# Substitutions in an antibody Fv designed against a DUF3630 family protein

Target, a DUF3630 family protein: MCYNLKTPNGGTEAVIDDNCGVSKFYAIAQTLANDLQVRFLNQVDETESLNWDFKYKDELLTLHFSMFNGVSIIPSGYNTHNVMEVANFLQKRVY

Starting Fv: VH: EVQLVESGGGLVQPGGSLRLSCATSGYTSDFAPSHWMRQAPGKGLEWVAGILWPADSDSYADSVKGRFTISVDKSKNTLYLQMNSLRAEDTAVYYCARPGFQNEEDEDEDQYVWGQGTLVTVSS VL: DIQMTQSPSSLSASVGDRVTITCRASQDGKGDDNWYQQKPGKAPKLLIYYDDKLASGVPSRFSGSGSGTDYTLTISSLQPEDFATYYCQQQKPYRLTFGAGTKVEIK

The two are predicted to dock like this:
């Protein structure tokens, strides 16, 4: 289900589902808040995409949605460990 | 079980104001929008407004933008619709809908739960 | 904004008939297309979610299907209690969009 893409900055984007509607984004956000205790920091939203920032182990990550990309997790820098940790956690859940 | 009860409807003159309430009992999701819909007599369902209450992001149908305000009171678990500058075409039954959350074993329970509606009549 | 074009606007059918209602969306819902039933004086009731999944307690004579922008609701054998208006609905960020409805009348 998950696979990785390189970001323009050289980091790793973890794609959770590349063909889904926004309801899956909301379900994943709820899972992160409930099970990993994240708090979303930046909800500057557009009509066709969502980019919600959260801190995980002192790293800023972004939960991304668009109709073209589906749901993914984008790191703020070059580190892939925390992105993959979150992605692997989500992969074990049913959505 | 999540249950929603709308209140605050009634008869009001054109240009008047009303505030609708949607009280929630049971558990609910914080990370999907909560909505107001309406249905004019003999007409179809129309989405009116939505809010994601942890984020305070809100959106409105063009027909009500600038006149209606959706809000949430987290301490009372209550969704509101403040309706100002009411017009005859705002006459409708108003429904709220909020996502339900079941316990962790029920993975498919993220669907919206609806209230039974409250009637708003705007007439002289 | 999203447009949902639902057809027919009304129909009459006999008990036991197969009934099909269609909805065409201006945008692909990517699995976020739903069907609701509404009886007079009642709130809408969810029938189908995620394009084709049957909501709890809904009889198996109801089914949904669709791909891309075209969605259908089928009642395989119409019953007297199925007299109602049916709405398609699509979810986008912060917004819901409904079709205009299909009124089903039993002959």

All structures and binding outcomes described here are computed predictions rather than measurements.

## CDR-H1, CDR-L1 and CDR-L3

Round 1 combines H:F31L and L:K30Y (H: and L: mark the sequentially numbered heavy and light chains; target residues have no prefix). H:Phe31 rests against Ala29, Gln30, Ala33, Phe40 and Trp52. L:Lys30 contacts Cys20 and Met67, hydrogen-bonds to Asn19 and pairs with the Gly21 backbone. Following these substitutions, the complex shows severely impaired predicted binding. The variant cannot be placed reliably on the target, so contacts offer no explanation, and the starting design remains the current lead.

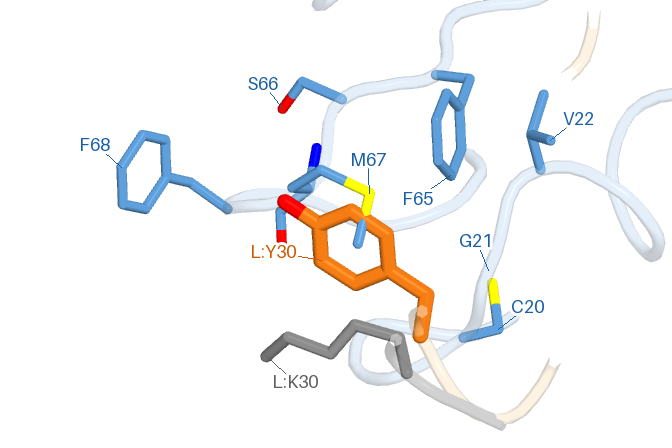
L:K30Y overlaid on the earlier pose near Cys20, Gly21 and Met67, with the old side chain gray, the new one orange and target residues blue. The close-ups each come from a single predicted structure, whose polar contacts are dashed; the description keeps to bonds found in a majority of the models.

Round 2 introduces H:L52I and L:P93L. H:Leu52 touches Trp52, and L:Pro93 lies against Val22, Leu50 and Phe65. The variant is expected to bind on par with the current lead and is not retained. Both new residues keep those partners and reach Tyr26, and L:Leu93 adds Glu48, while H:Asp30 and L:Tyr94 lose backbone hydrogen bonds. Both sites appear to tolerate another aliphatic side chain.

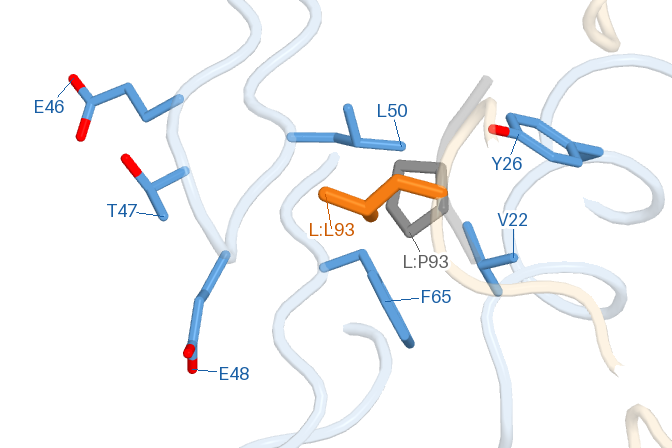
L:P93L among Val22, Tyr26, Glu48, Leu50 and Phe65.

Round 3 assesses H:S29P and L:Y94T. H:Ser29 hydrogen-bonds to Gln30, while L:Tyr94 bonds to Tyr26 and Asp45 and leans on Asp45 and Leu50. The binder is predicted to outperform the current lead, and both substitutions are carried forward. H:Pro29 rests on Gln30, and L:Thr94 only grazes Tyr26 and Asp45. Elsewhere, L:Gln27 gains a hydrogen bond to Glu48, L:Tyr50 meets Ser23, and L:Lys30 switches its backbone pairing from Gly21 to Met67. The light chain may settle more favorably, although neither substitution can be credited alone.

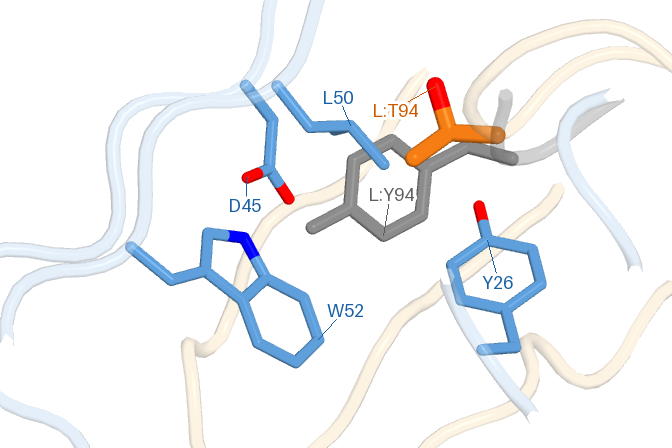
L:Y94T beside Tyr26, Asp45, Leu50 and Trp52.

## The light chain around Cys20 to Ser23

Round 4 pairs H:Q102H with L:K30Q. H:Gln102 has no stable target contact, whereas L:Lys30 touches Cys20 and bonds to the Met67 backbone. When binding is modelled, the variant binds far less strongly than the current lead. H:His102 also finds no stable partner, and L:Gln30 contacts Cys20 and Met67 and bonds to the backbones of Gly21 and Met67. These contacts do not explain the decline; loss of the lysine's positive charge is one possibility.

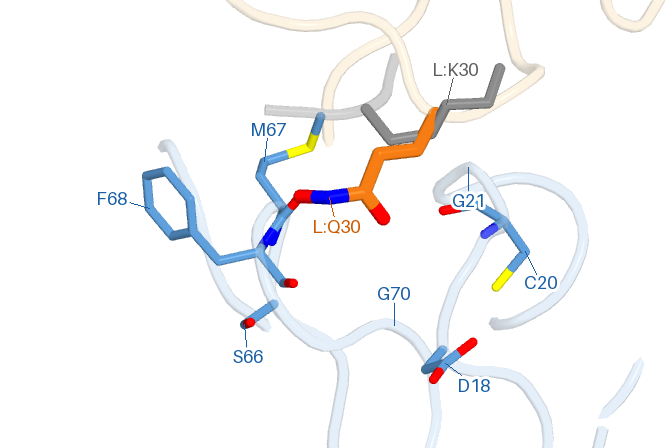
L:K30Q with Asp18, Cys20, Gly21 and Met67.

Round 5 makes L:G31S and L:Y50L. L:Gly31 lightly brushes Gly21 and Met67, and L:Tyr50 sits against Ser23. According to the structural model, the pair increases binding, and this variant becomes the current lead. L:Ser31 keeps the same marginal contacts, L:Leu50 scarcely reaches Ser23, and packing is lost between H:Ala32 and Tyr26 and between L:Asp32 and Ser23. The gain is not evident from the contacts, but might reflect a stiffer CDR-L1 or less crowding near Ser23.

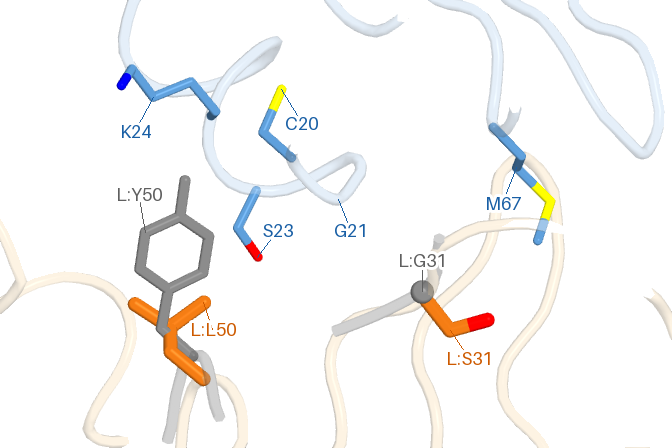
L:G31S and L:Y50L near Gly21, Ser23 and Met67.

Round 6 introduces L:G29I and L:K30Y. L:Gly29 skims Met67 and Phe68, next to the contacts of L:Lys30 with Cys20 and Met67. Following the change, the modelled complex shows greatly impaired binding. The binder shifts, leaving L:Ile29 just within reach of Gly21 and L:Tyr30 against Asn19 and Cys20, without the backbone bond to Met67. The added bulk may keep this loop from lying close to Met67.

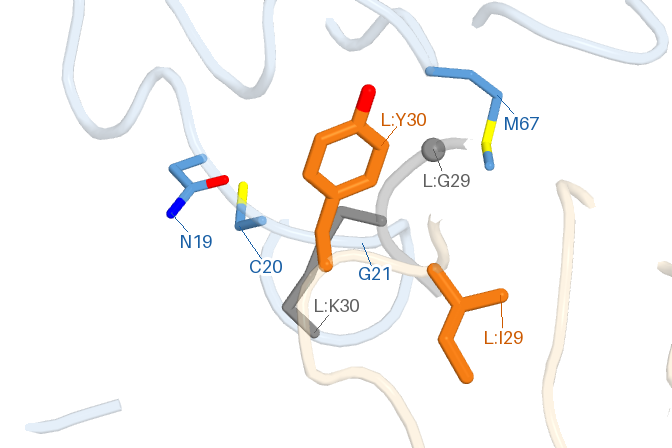
L:G29I and L:K30Y near Asn19, Cys20, Gly21 and Met67, with the earlier binder overlaid on the new pose.

## The heavy chain around Tyr26, Gln30 and Asp45

Round 7 combines H:P29T and H:S57T. In the current lead, H:Pro29 only grazes Gln30, and H:Ser57 hydrogen-bonds to Asp45. The variant is expected to show much weaker binding. H:Thr29 rests on Gln30 and H:Thr57 keeps the Asp45 bond, but the binder moves: CDR-H3 meets Tyr26, Ala27 and Thr31, while L:Lys30 leaves Cys20 and L:Thr94 leaves Asp45. The new heavy-chain contacts apparently fail to compensate for a displaced light chain.

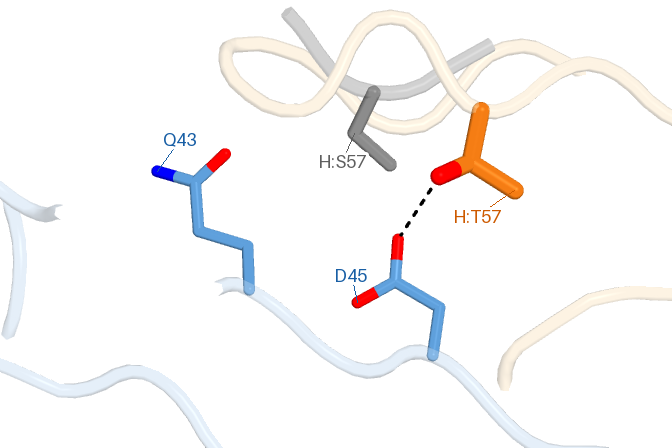
H:S57T beside Gln43 and Asp45.

Round 8 assesses H:P33Q and L:P93S. H:Pro33 lies against Tyr26, and L:Pro93 now nestles among Val22, Thr47, Glu48, Leu50, Phe65 and Met67. The binder is predicted to fall far short of the current lead. No dependable pose emerges. Exchanging both prolines for flexible polar residues plausibly costs nonpolar packing as well as loop rigidity.

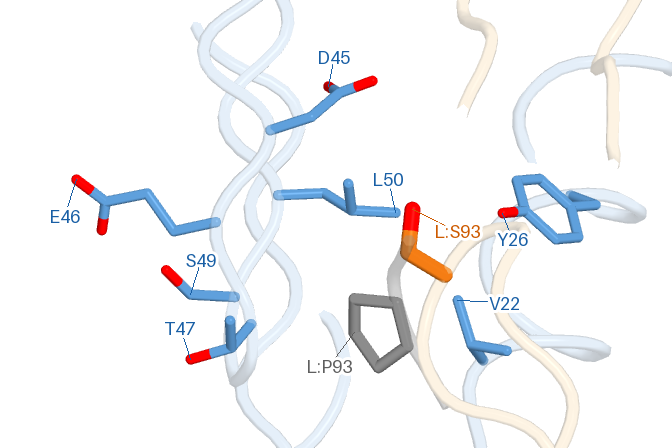
L:P93S overlaid on the earlier pose near Val22, Thr47 and Leu50.

Round 9 pairs H:F31L with L:R95T. H:Phe31 occupies the patch formed by Ala29, Gln30, Ala33, Phe40 and Trp52, and L:Arg95 hardly reaches Thr47. In the computed assessment, the variant binds about as strongly as the current lead, which stays in place. H:Leu31 loses only Ala33, and L:Thr95 has no stable contact. Leucine seems sufficient for this patch, which points to L:K30Y as the likelier cause of the decline in round 1.

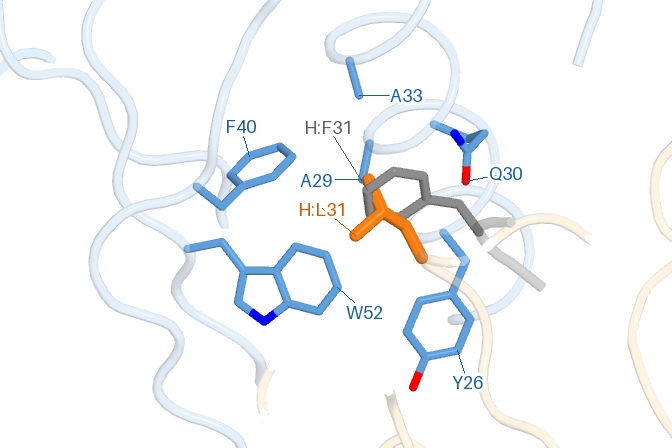
H:F31L against Ala29, Gln30, Ala33, Phe40 and Trp52.

Round 10 makes H:F31V and H:P33F, replacing the phenylalanine in that patch and the proline on Tyr26. According to the model, these substitutions sharply decrease binding. H:Val31 retains only Ala29 and Trp52 and loses a backbone hydrogen bond to Gln30, while H:Phe33 still touches Tyr26. Valine is probably too short to span the patch, although the bulk of H:Phe33 may contribute.

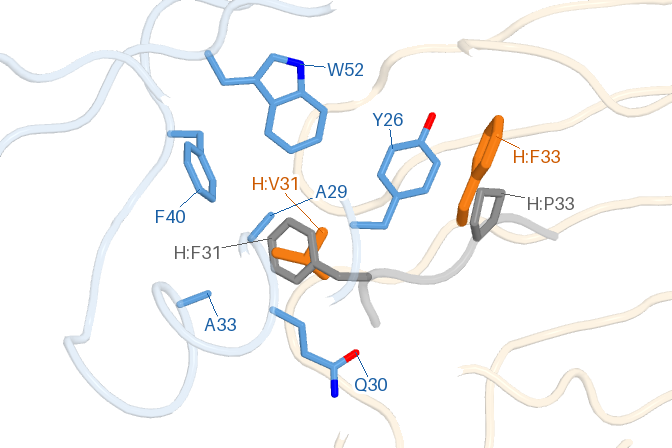
H:F31V and H:P33F with Tyr26, Ala29, Gln30, Phe40 and Trp52.

Round 11 introduces H:E109F and L:G29I. H:Glu109 has no consistent partner, and L:Gly29 lies at the edge of Met67 and Phe68. Following the substitutions, predicted binding is impaired. H:Phe109 gains Ser23 and Tyr26, and L:Ile29 brushes Gly21, but L:Lys30 loses its backbone bond to Met67 and L:Pro93 its contact there. The same losses occur in round 6, suggesting that isoleucine in place of L:Gly29 disturbs the fit around Met67.

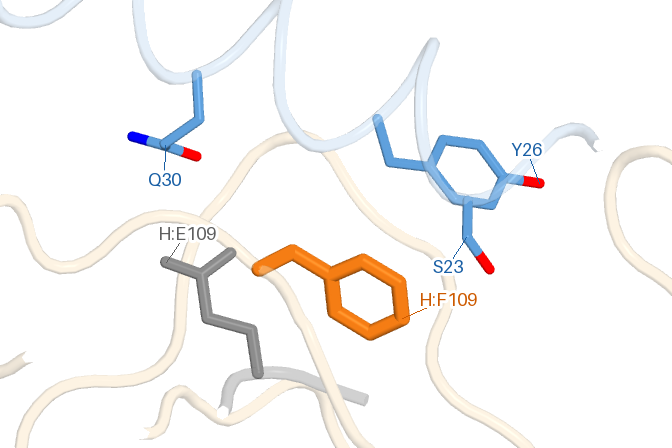
H:E109F near Ser23, Tyr26 and Gln30.

## The light chain around Val22 and Met67

Round 12 combines L:K30Y and L:P93S. The lysine bridges Cys20 and Met67, and the proline sits in the site lined by Val22, Leu50 and Phe65. Binding is expected to be far weaker than that of the current lead. The model yields no trustworthy placement, so the cause is uncertain, but two light-chain anchors may be weakened at once.

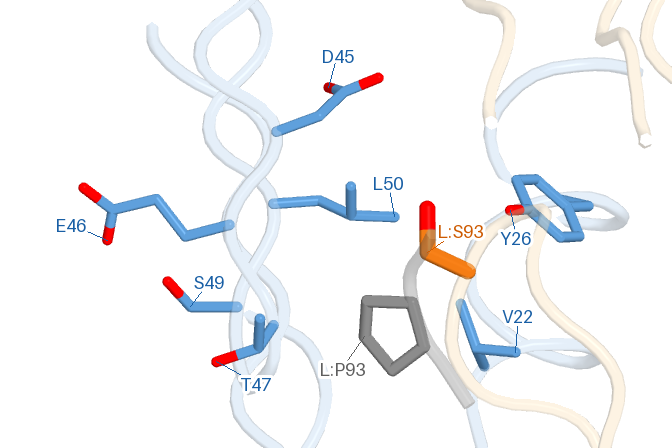
L:P93S superimposed on the earlier pose beside Val22, Tyr26, Thr47 and Leu50.

Round 13 assesses H:A55S with L:P93S. H:Ala55 touches Trp52, and L:Pro93 occupies the site just described. The binder is predicted to underperform the current lead by a wide margin. H:Ser55 contacts Gln43 instead. L:Ser93 bonds to the Glu46 backbone and keeps Glu48 but gives up Val22, Thr47, Leu50, Phe65 and Met67, and L:Gln91 loses its bond to Ser23. A new hydrogen bond seems a poor exchange for this largely hydrophobic packing, though H:A55S may share responsibility.

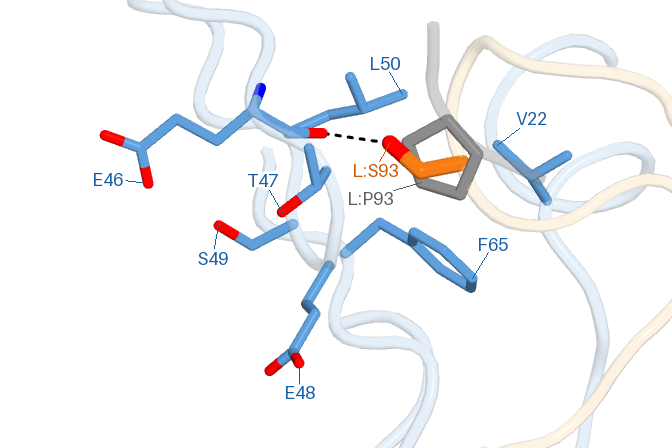
L:P93S among Val22, Glu46, Glu48, Leu50 and Phe65.

Round 14 pairs H:F31I with L:P93K, altering the residues that cover Phe40 and Trp52 and that cover Val22, Leu50 and Phe65, respectively. When modelled with the target, the variant binds much less strongly than the current lead. Its position cannot be assigned with confidence. Lysine would bring charge into a largely nonpolar site, and β-branched isoleucine may fit the heavy-chain patch less well than leucine.

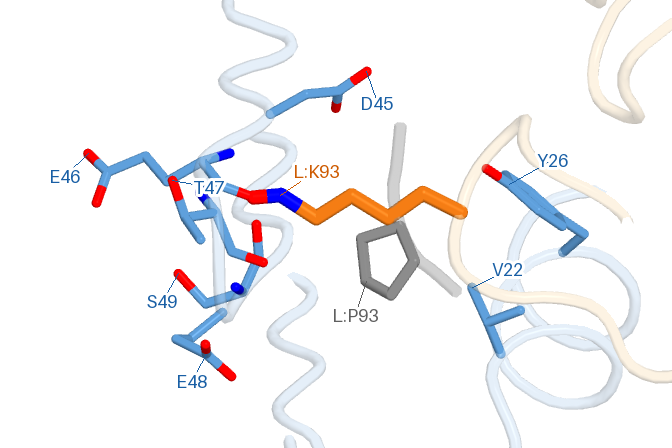
L:P93K overlaid on the earlier pose near Val22, Thr47 and Glu48.

Round 15 makes L:D32Q and L:L50H. L:Asp32 rests on Gly21 and hydrogen-bonds to the Val22 and Ser23 backbones and the Ser23 side chain, while L:Leu50 only skims Ser23. According to the structural model, binding decreases greatly. L:Gln32 keeps Gly21 and Val22 but loses the bonds to Ser23, and L:His50 meets Cys20. A short carboxylate is well suited to capping the start of a helix, and glutamine probably does this less well, although its effect is not isolated.

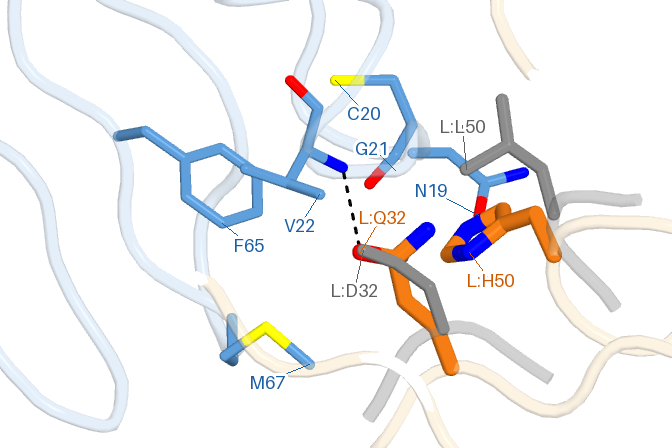
L:D32Q and L:L50H near Cys20, Gly21 and Val22, with the earlier binder overlaid on the new pose.

Round 16 introduces L:K30F and L:P93S, again replacing the lysine on Cys20 and Met67 and the proline on Val22, Leu50 and Phe65. Following these substitutions, the complex shows severely impaired computed binding. No reliable pose is available to interpret. As with tyrosine in round 12, an aromatic ring in place of L:Lys30 appears unable to offset the removal of the proline and may add to the loss.

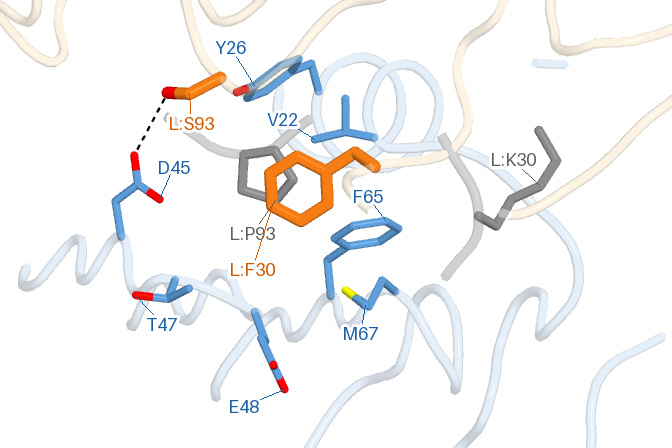
L:K30F and L:P93S with Val22, Glu48, Phe65 and Met67.

## The whole interface

The best design overall is the round 5 variant, carrying H:S29P, L:G31S, L:Y50L and L:Y94T. It is predicted to bind far better than the starting Fv, and its interface is modelled with moderate confidence.

Final Fv: VH: EVQLVESGGGLVQPGGSLRLSCATSGYTPDFAPSHWMRQAPGKGLEWVAGILWPADSDSYADSVKGRFTISVDKSKNTLYLQMNSLRAEDTAVYYCARPGFQNEEDEDEDQYVWGQGTLVTVSS VL: DIQMTQSPSSLSASVGDRVTITCRASQDGKSDDNWYQQKPGKAPKLLIYLDDKLASGVPSRFSGSGSGTDYTLTISSLQPEDFATYYCQQQKPTRLTFGAGTKVEIK

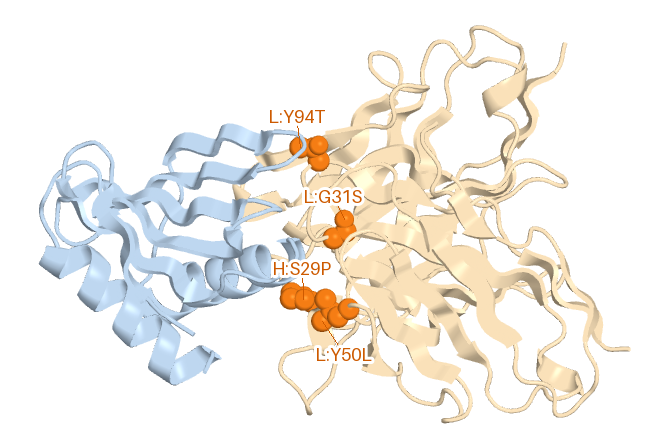
The final complex, with the target pale blue, the binder pale orange and side chains that differ from the start shown as orange spheres.

The predictions favor a binder that covers two largely hydrophobic sites. Heavy-chain position 31 suits phenylalanine or leucine against Ala29, Phe40 and Trp52, with H:Pro33 nearby on Tyr26. Light-chain position 93 suits proline, or leucine in the starting background, against Val22, Leu50 and Phe65. The favored polar contacts are those of L:Asp32 at the helix beginning with Val22 and Ser23, and of L:Lys30, preceded by glycine, along Cys20 and the Met67 backbone. At the margins, smaller replacements for L:Tyr50 and L:Tyr94 are favored in combination with L:Ser31 and H:Pro29.

Because every round changes two residues, preferences at single positions remain inferences. With that caveat, the predictions argue against β-branched residues in place of H:Phe31, serine or lysine in place of L:Pro93, aromatics or glutamine in place of L:Lys30, isoleucine in place of L:Gly29, and glutamine in place of L:Asp32. They also favor preserving the light chain's fit around Cys20 and Met67 over gaining CDR-H3 contacts at its expense.